Student: What is the target, and where does the binder sit?

Tutor: It is a Bacillales protein containing an alcohol dehydrogenase catalytic domain, and the sequence may cover just one domain. The site combines an exposed strand with a neighboring patch of nonpolar side chains.

Student: Here is the target: MKALKLYGVEDLRYEDNEKPVIESANDVIVKVRATGICGSDTSRYKKMGPYIQGMPFGHEFSGVVDAIGSDVTHVNLGDKVTGCPAIPCYQCEYCLKGEYARCEKLFVIGSYEPGSFAEYVKLPAQNVL

And the starting minibinder, 82 residues long: GRHHWIELFPPNETPRLEPSALELVKLFLSGERKSVKAITFDPRDNSISIKTKNGTKRFPGAFKSEADGRRAVEALKRAVNQ

Predicted structure:
Amino acid sequence: MKALKLYGVEDLRYEDNEKPVIESANDVIVKVRATGICGSDTSRYKKMGPYIQGMPFGHEFSGVVDAIGSDVTHVNLGDKVTGCPAIPCYQCEYCLKGEYARCEKLFVIGSYEPGSFAEYVKLPAQNVL
Amino acid sequence: GRHHWIELFPPNETPRLEPSALELVKLFLSGERKSVKAITFDPRDNSISIKTKNGTKRFPGAFKSEADGRRAVEALKRAVNQ
């Protein structure tokens, strides 16, 4: 699939990237239709650069459900969805209390995992809205 | 910072990210979108031209059909004016 990958400050490239596949029973793959750009994207593009060179950039999206894992029940193929891009582990003390913002393993797509400036994005079902 | 939503694909299209998406995203990431003066579509070659303070960027044959090109221009005009 095609993606926009950040290699350095102001170094965004149009390249091939591996298409996501269902790997976990709670995975959802979304066919991206629109993406969001906010101040943190601007700061990383202009000043800070990537966390991992060549990572598909971006973290805000809307699109259509393309694939779902076997445990996914709240969305169906073809549904129009958005997503919360901050991914907690769902298993630590804070997550079990519902305090996801305090998860010590919290990450954002487009930083350490492939982001939304791509044809497809994968994230946990719990993050799909 | 405000959020700016950009359509990467026309509705009902197969998910194919076109090369023009790179320049569209860069327009917003750089802040150059604030200086957009005109966005025009040429149906003769399905090209899009974006005039900014830095000059005019032309995307010849950026879309496979006239309908897709016109739809993308209107979506882009909305996104620039957000």

How do they meet?

Tutor: The binder's first strand pairs with the target's around T35 and I37, a loop passes target E119, and the first helix covers target L4, Y14 and Y45. Every structure and outcome we discuss comes from computational prediction and assessment of the interface, not from measurement.

Student: What happens in the first round, F9W/A21G?

Tutor: Binder F9 rests against target V32, R33 and E119, with a backbone hydrogen bond to R33, while A21 grazes target L4. Predicted binding is weaker, so the start remains the current lead. W9 reaches target K31 but loses E119 and the hydrogen bond, and binder L17 and L22 lose some contacts. The larger ring may shift the loop, or glycine may loosen the helix.

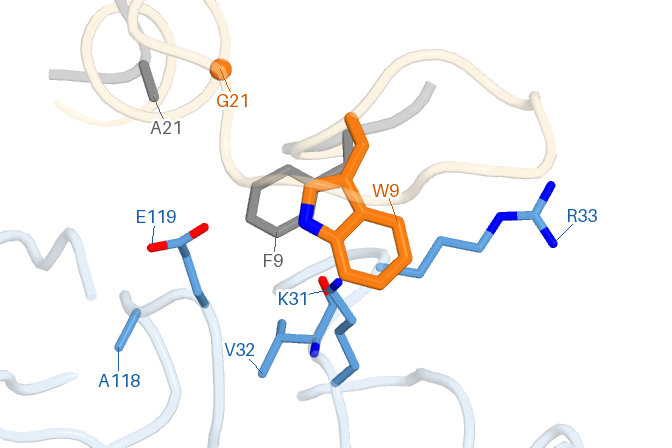
F9W/A21G near target K31, V32, R33 and E119, with old side chains gray, new ones orange and target residues blue. Only one of the repeated predictions is pictured each time, with dashes for its possible hydrogen bonds; some don't hold up in repeat predictions, and the text doesn't count them.

Student: And P10V?

Tutor: Binder P10 is a loop residue with no lasting target contact. The modelled interaction is essentially unchanged, and the swap is dropped. Valine finds no partner either, and binder F9 loses its backbone bond to target R33, suggesting that bond is dispensable.

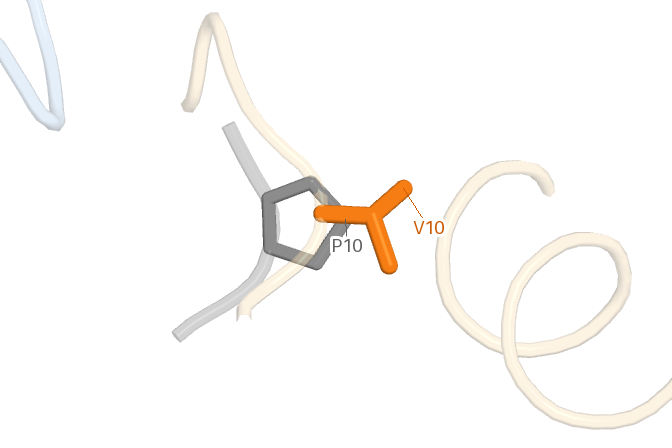
P10V, with no target residue near enough to draw.

Student: What about F9S/F28L?

Tutor: F9 lies against target V32, R33 and E119, and F28, in the binder's first helix, against target I37. The calculation favors this pair, which becomes the current lead. S9 only brushes V32 and R33, while L28 keeps the I37 contact. Neither ring seems necessary, but the contacts don't explain the gain, and neither swap can be credited alone.

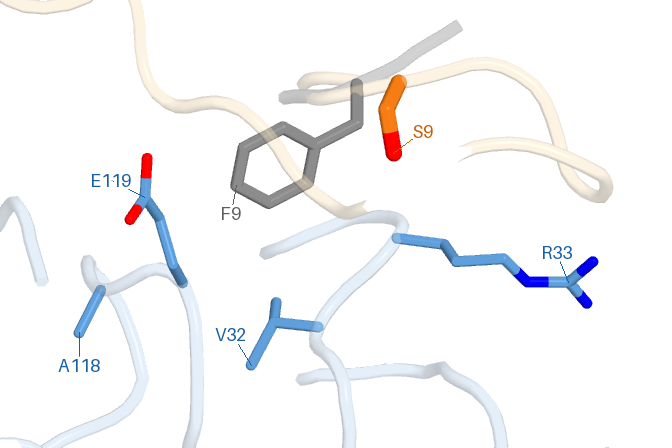
F9S beside target V32, R33, A118 and E119.

Student: How does R16T fare?

Tutor: R16, in the binder's loop, just skims target E119. Predicted binding holds level, and the lead keeps arginine. Threonine skims E119 too, so the positive charge probably adds little.

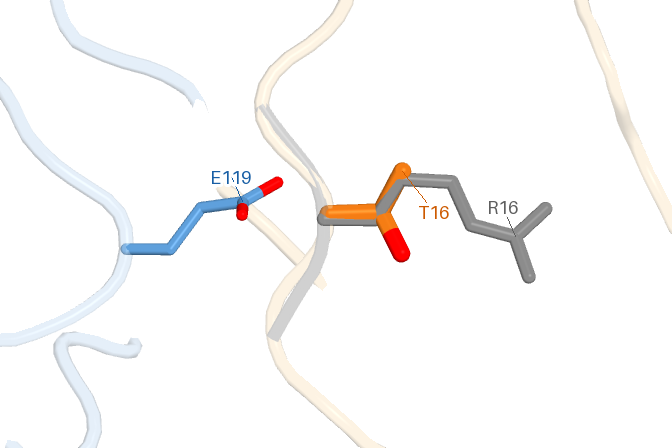
R16T next to target E119.

Student: What does S20A do?

Tutor: S20 sits early in the binder's first helix, without a stable target contact. The modelled interaction gets stronger, and the swap joins the current lead. A20 also stays clear of the target, but binder L8 gains target E119, V25 gains L12 and K26 gains Y45, while L29 loses F57. Alanine favors helices more than serine does, so it may steady the binding face indirectly.

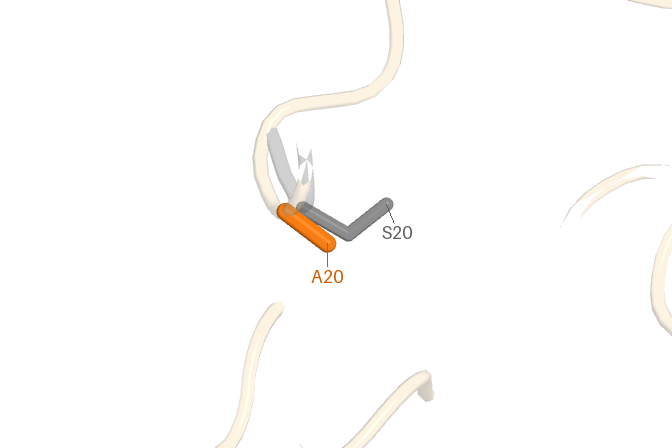
S20A, with no target residue within drawing range.

Student: And F41Y?

Tutor: F41, on the binder's second strand, has no persistent target partner. The calculation shows no real preference, so F41 stays. Tyrosine makes no contact either, presumably leaving its hydroxyl nothing to add.

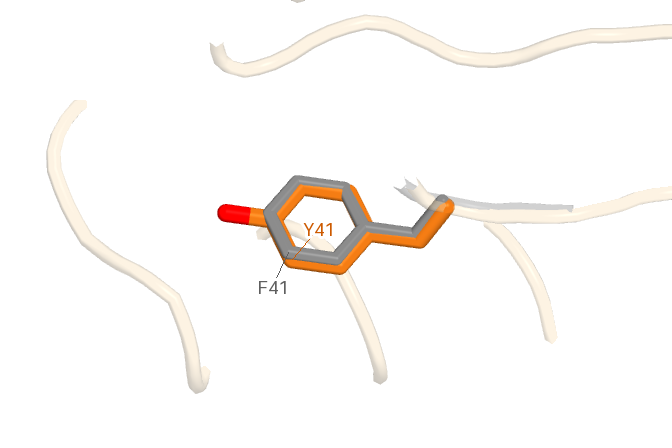
F41Y, with no target residue close enough to show.

Student: What if they come together as R16T/F41Y?

Tutor: Binder R16 grazes target E119, and F41 is off the interface. The combination is disfavored by the calculation and set aside. The contacts are much as before and offer no explanation. Each swap was neutral alone, though R16T was tried before S20A, so neutrality may not carry over to a new background.

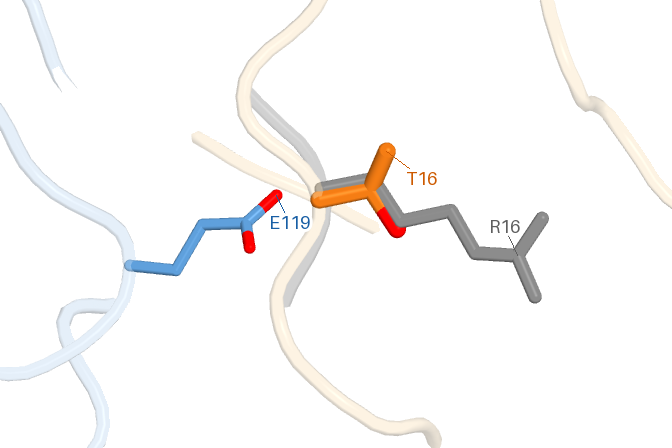
R16T, from R16T/F41Y, beside target E119.

Student: How about P11D/E18D?

Tutor: In the binder's loop, P11 lightly touches target R33, and E18 target Y14. Predicted binding is weaker, and the lead stands. Both aspartates remain marginal contacts, while binder L8 loses target E119 and L17 no longer rests on Y14. Removing proline may slacken the loop, though E18D could also be responsible.

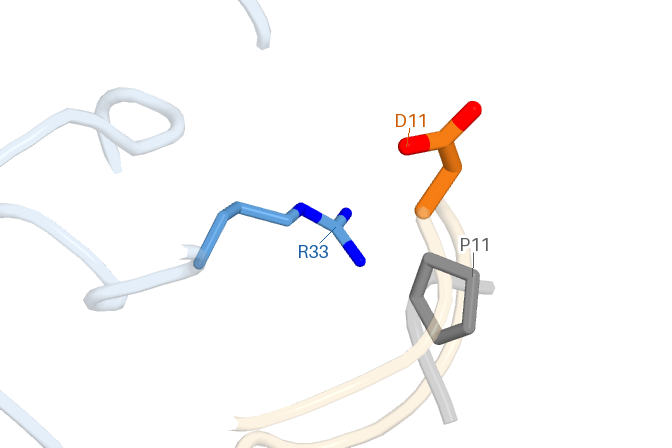
P11D near target R33.

Student: What comes of L76Y?

Tutor: L76 belongs to the binder's second helix and doesn't engage the target. Predicted binding is about the same, so leucine is retained. Y76 stays off the interface too, and the few contact shifts elsewhere seem to matter little overall.

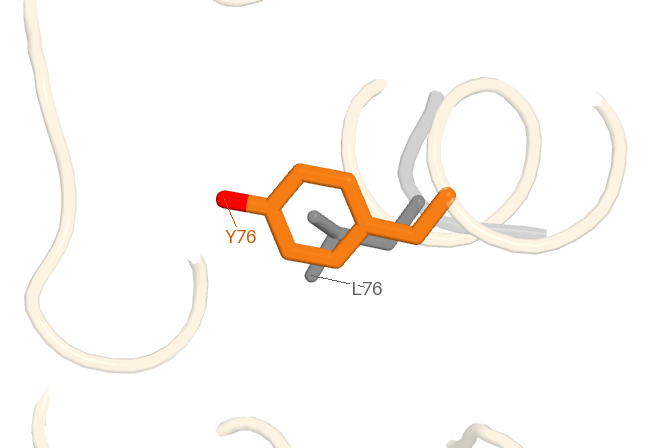
L76Y, with no target residue near enough to appear.

Student: And the round with P15R/L29F?

Tutor: Binder P15 nestles against target K31, E119 and Y120, and L29, in the first helix, against target I37, D41 and Y45. The calculation strongly disfavors the pair, which is discarded. The binder can no longer be placed reliably, so there are no new contacts to read. Arginine might disturb the loop, or phenylalanine might crowd leucine's niche.

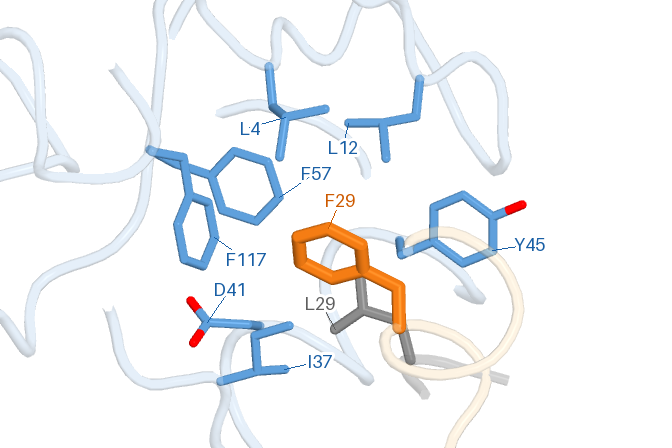
L29F amid target I37, D41, Y45, F57 and F117.

Student: What about P19V?

Tutor: P19, at the start of the binder's first helix, leans on target Y14. The modelled interaction gets weaker, so proline stays. Valine still meets Y14, but binder L17 stops nestling against that residue. Proline may set the turn that lets loop and helix share this tyrosine.

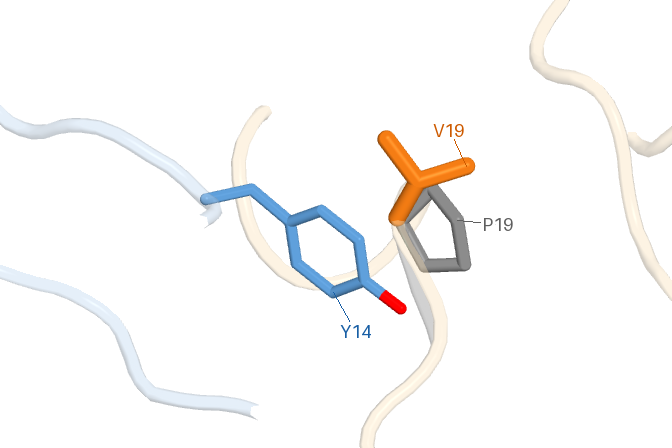
P19V beside target Y14.

Student: How does P15F do?

Tutor: This is again the binder proline lying against target K31, E119 and Y120. Predicted binding is much weaker, and the lead is unchanged. F15 merely grazes E119, and binder L8 and L17 also lose their packing there. This single swap suggests that a compact, rigid residue seats the whole loop in a way a large aromatic cannot.

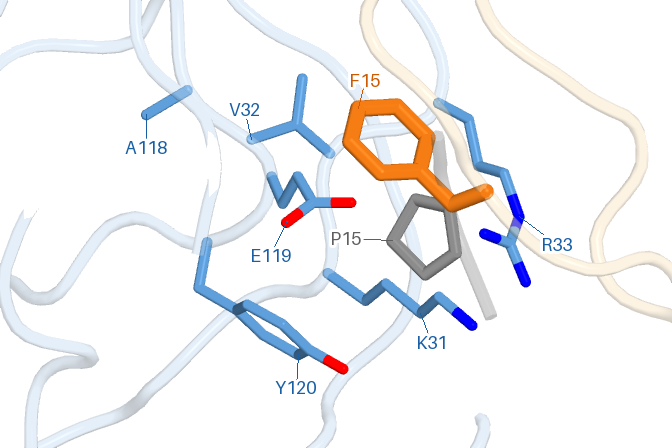
P15F near target K31, R33, E119 and Y120.

Student: And I6F?

Tutor: I6, on the binder's first strand, shares a backbone hydrogen bond with target T35. The swap is disfavored by the calculation and left behind. F6 keeps the bond and adds packing against T35, while binder V25 loses target L12. Isoleucine's branched shape may suit the strand better, outweighing the extra contact.

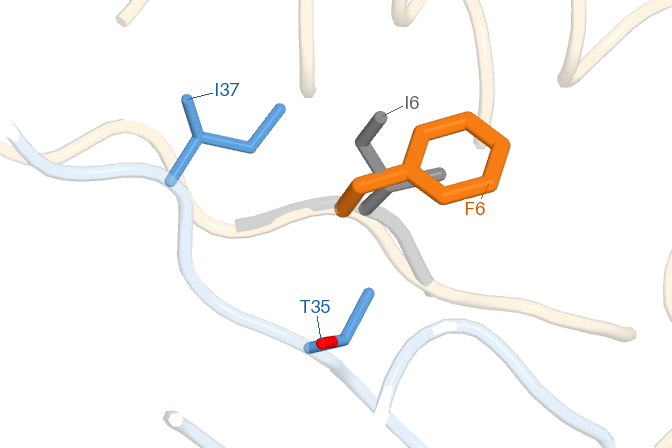
I6F alongside target T35 and I37.

Student: What happens with H4K/L29K?

Tutor: Binder H4 pairs its backbone with target I37, and L29 contacts target I37, D41 and Y45. The modelled interaction gets far weaker, and neither swap is kept. No trustworthy binding arrangement emerges. Burying lysine in leucine's largely nonpolar niche could be costly despite nearby D41, but H4K may contribute too.

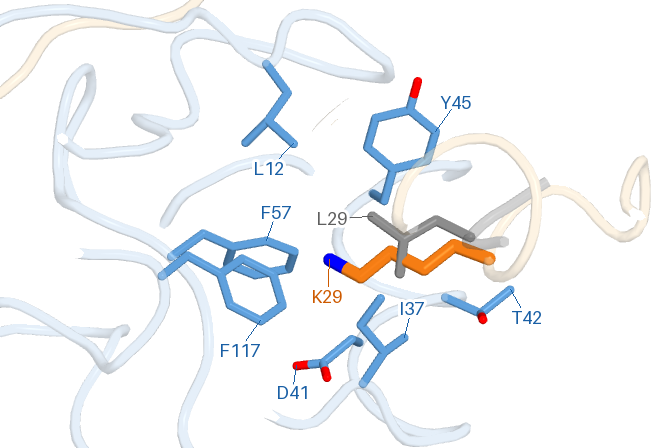
L29K, laid onto the earlier design's pose, among target I37, D41, Y45 and F57.

Student: What about L17H/L22M?

Tutor: Binder L17 tucks against target K2, A3, L4, Y14 and E119, with backbone hydrogen bonds to the last two. L22, on the first helix, covers target L4, L12, R13 and Y14. Predicted binding is far weaker, so both leucines stay. H17 has no lasting contact, and M22 keeps L4 and Y14 but shifts toward target F117 and A118. Binder P15 loses contacts, and binder E18 approaches the like-charged target E119. A polar histidine plausibly unseats the loop, though the pair doesn't isolate it.

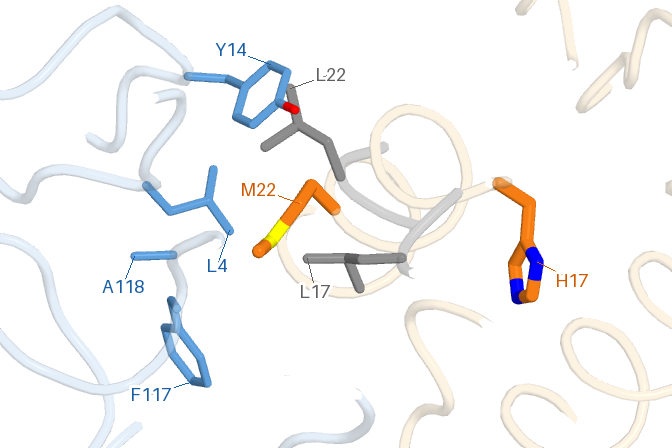
L17H/L22M near target L4, Y14, F117 and A118, with the old binder laid onto the new pose.

Student: And H4L?

Tutor: Binder H4 meets the target through its backbone bond to I37. This swap is heavily disfavored by the calculation and is not kept. Leucine preserves that bond, while binder V25 loses target I37 and L8 loses E119. Those shifts hardly explain so large an effect, but the side chain appears to matter even where the contact is through the backbone.

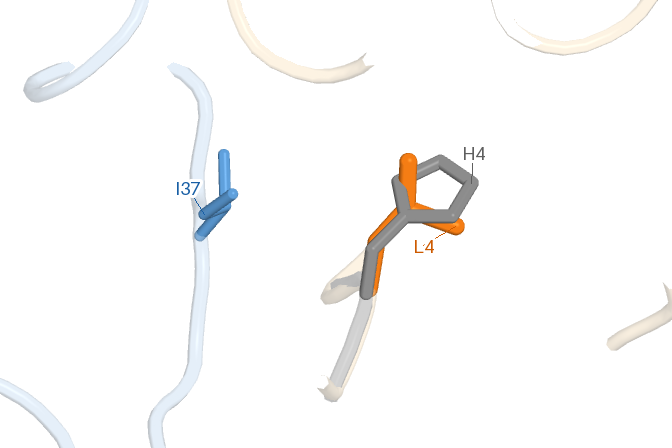
H4L beside target I37.

Student: Which design comes out best overall?

Tutor: The one carrying F9S/S20A/F28L. Its predicted binding is much stronger than the start's, and its interface is modelled with confidence.

Its sequence is: GRHHWIELSPPNETPRLEPAALELVKLLLSGERKSVKAITFDPRDNSISIKTKNGTKRFPGAFKSEADGRRAVEALKRAVNQ

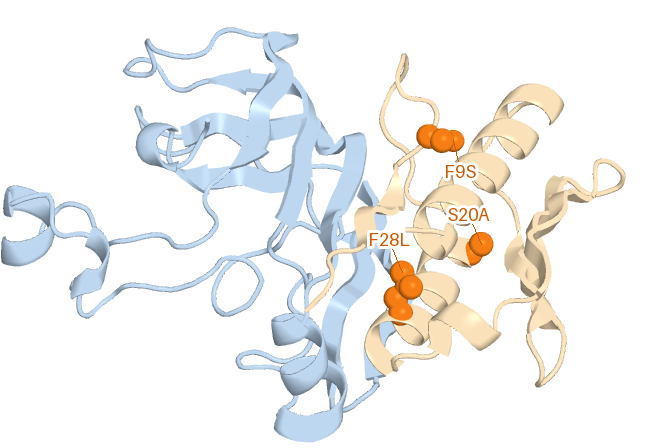
The final complex, target pale blue and binder pale orange, with the side chains changed by F9S/S20A/F28L as orange spheres.

Student: So what does this target want from a binder?

Tutor: The predictions favor backbone pairing of binder H4, I6 and L8 with target I37, T35 and R33, preferring histidine to leucine at 4 and isoleucine to phenylalanine at 6. Binder H3 hydrogen-bonds to target E60, and W5 spreads over target A34 to G36, E60 and F61, though neither was varied.

They also favor proline at binder 15, against target K31, E119 and Y120, and at 19, against Y14. Aliphatic side chains at binder 17, 22, 25, 28 and 29 cover the target patch running from L4 and Y14 to I37 and Y45. Alanine is preferred to serine at 20, and serine at 9 is favored together with leucine at 28.

The calculations argue against F15 and V19, and against combining T16 with Y41. Judging only from paired swaps, they also discourage a polar residue at 17, a charged or bulkier one at 29, W9 with G21, and D11 with D18. Single tyrosine swaps at 41 and 76, off the interface, bring no predicted gain.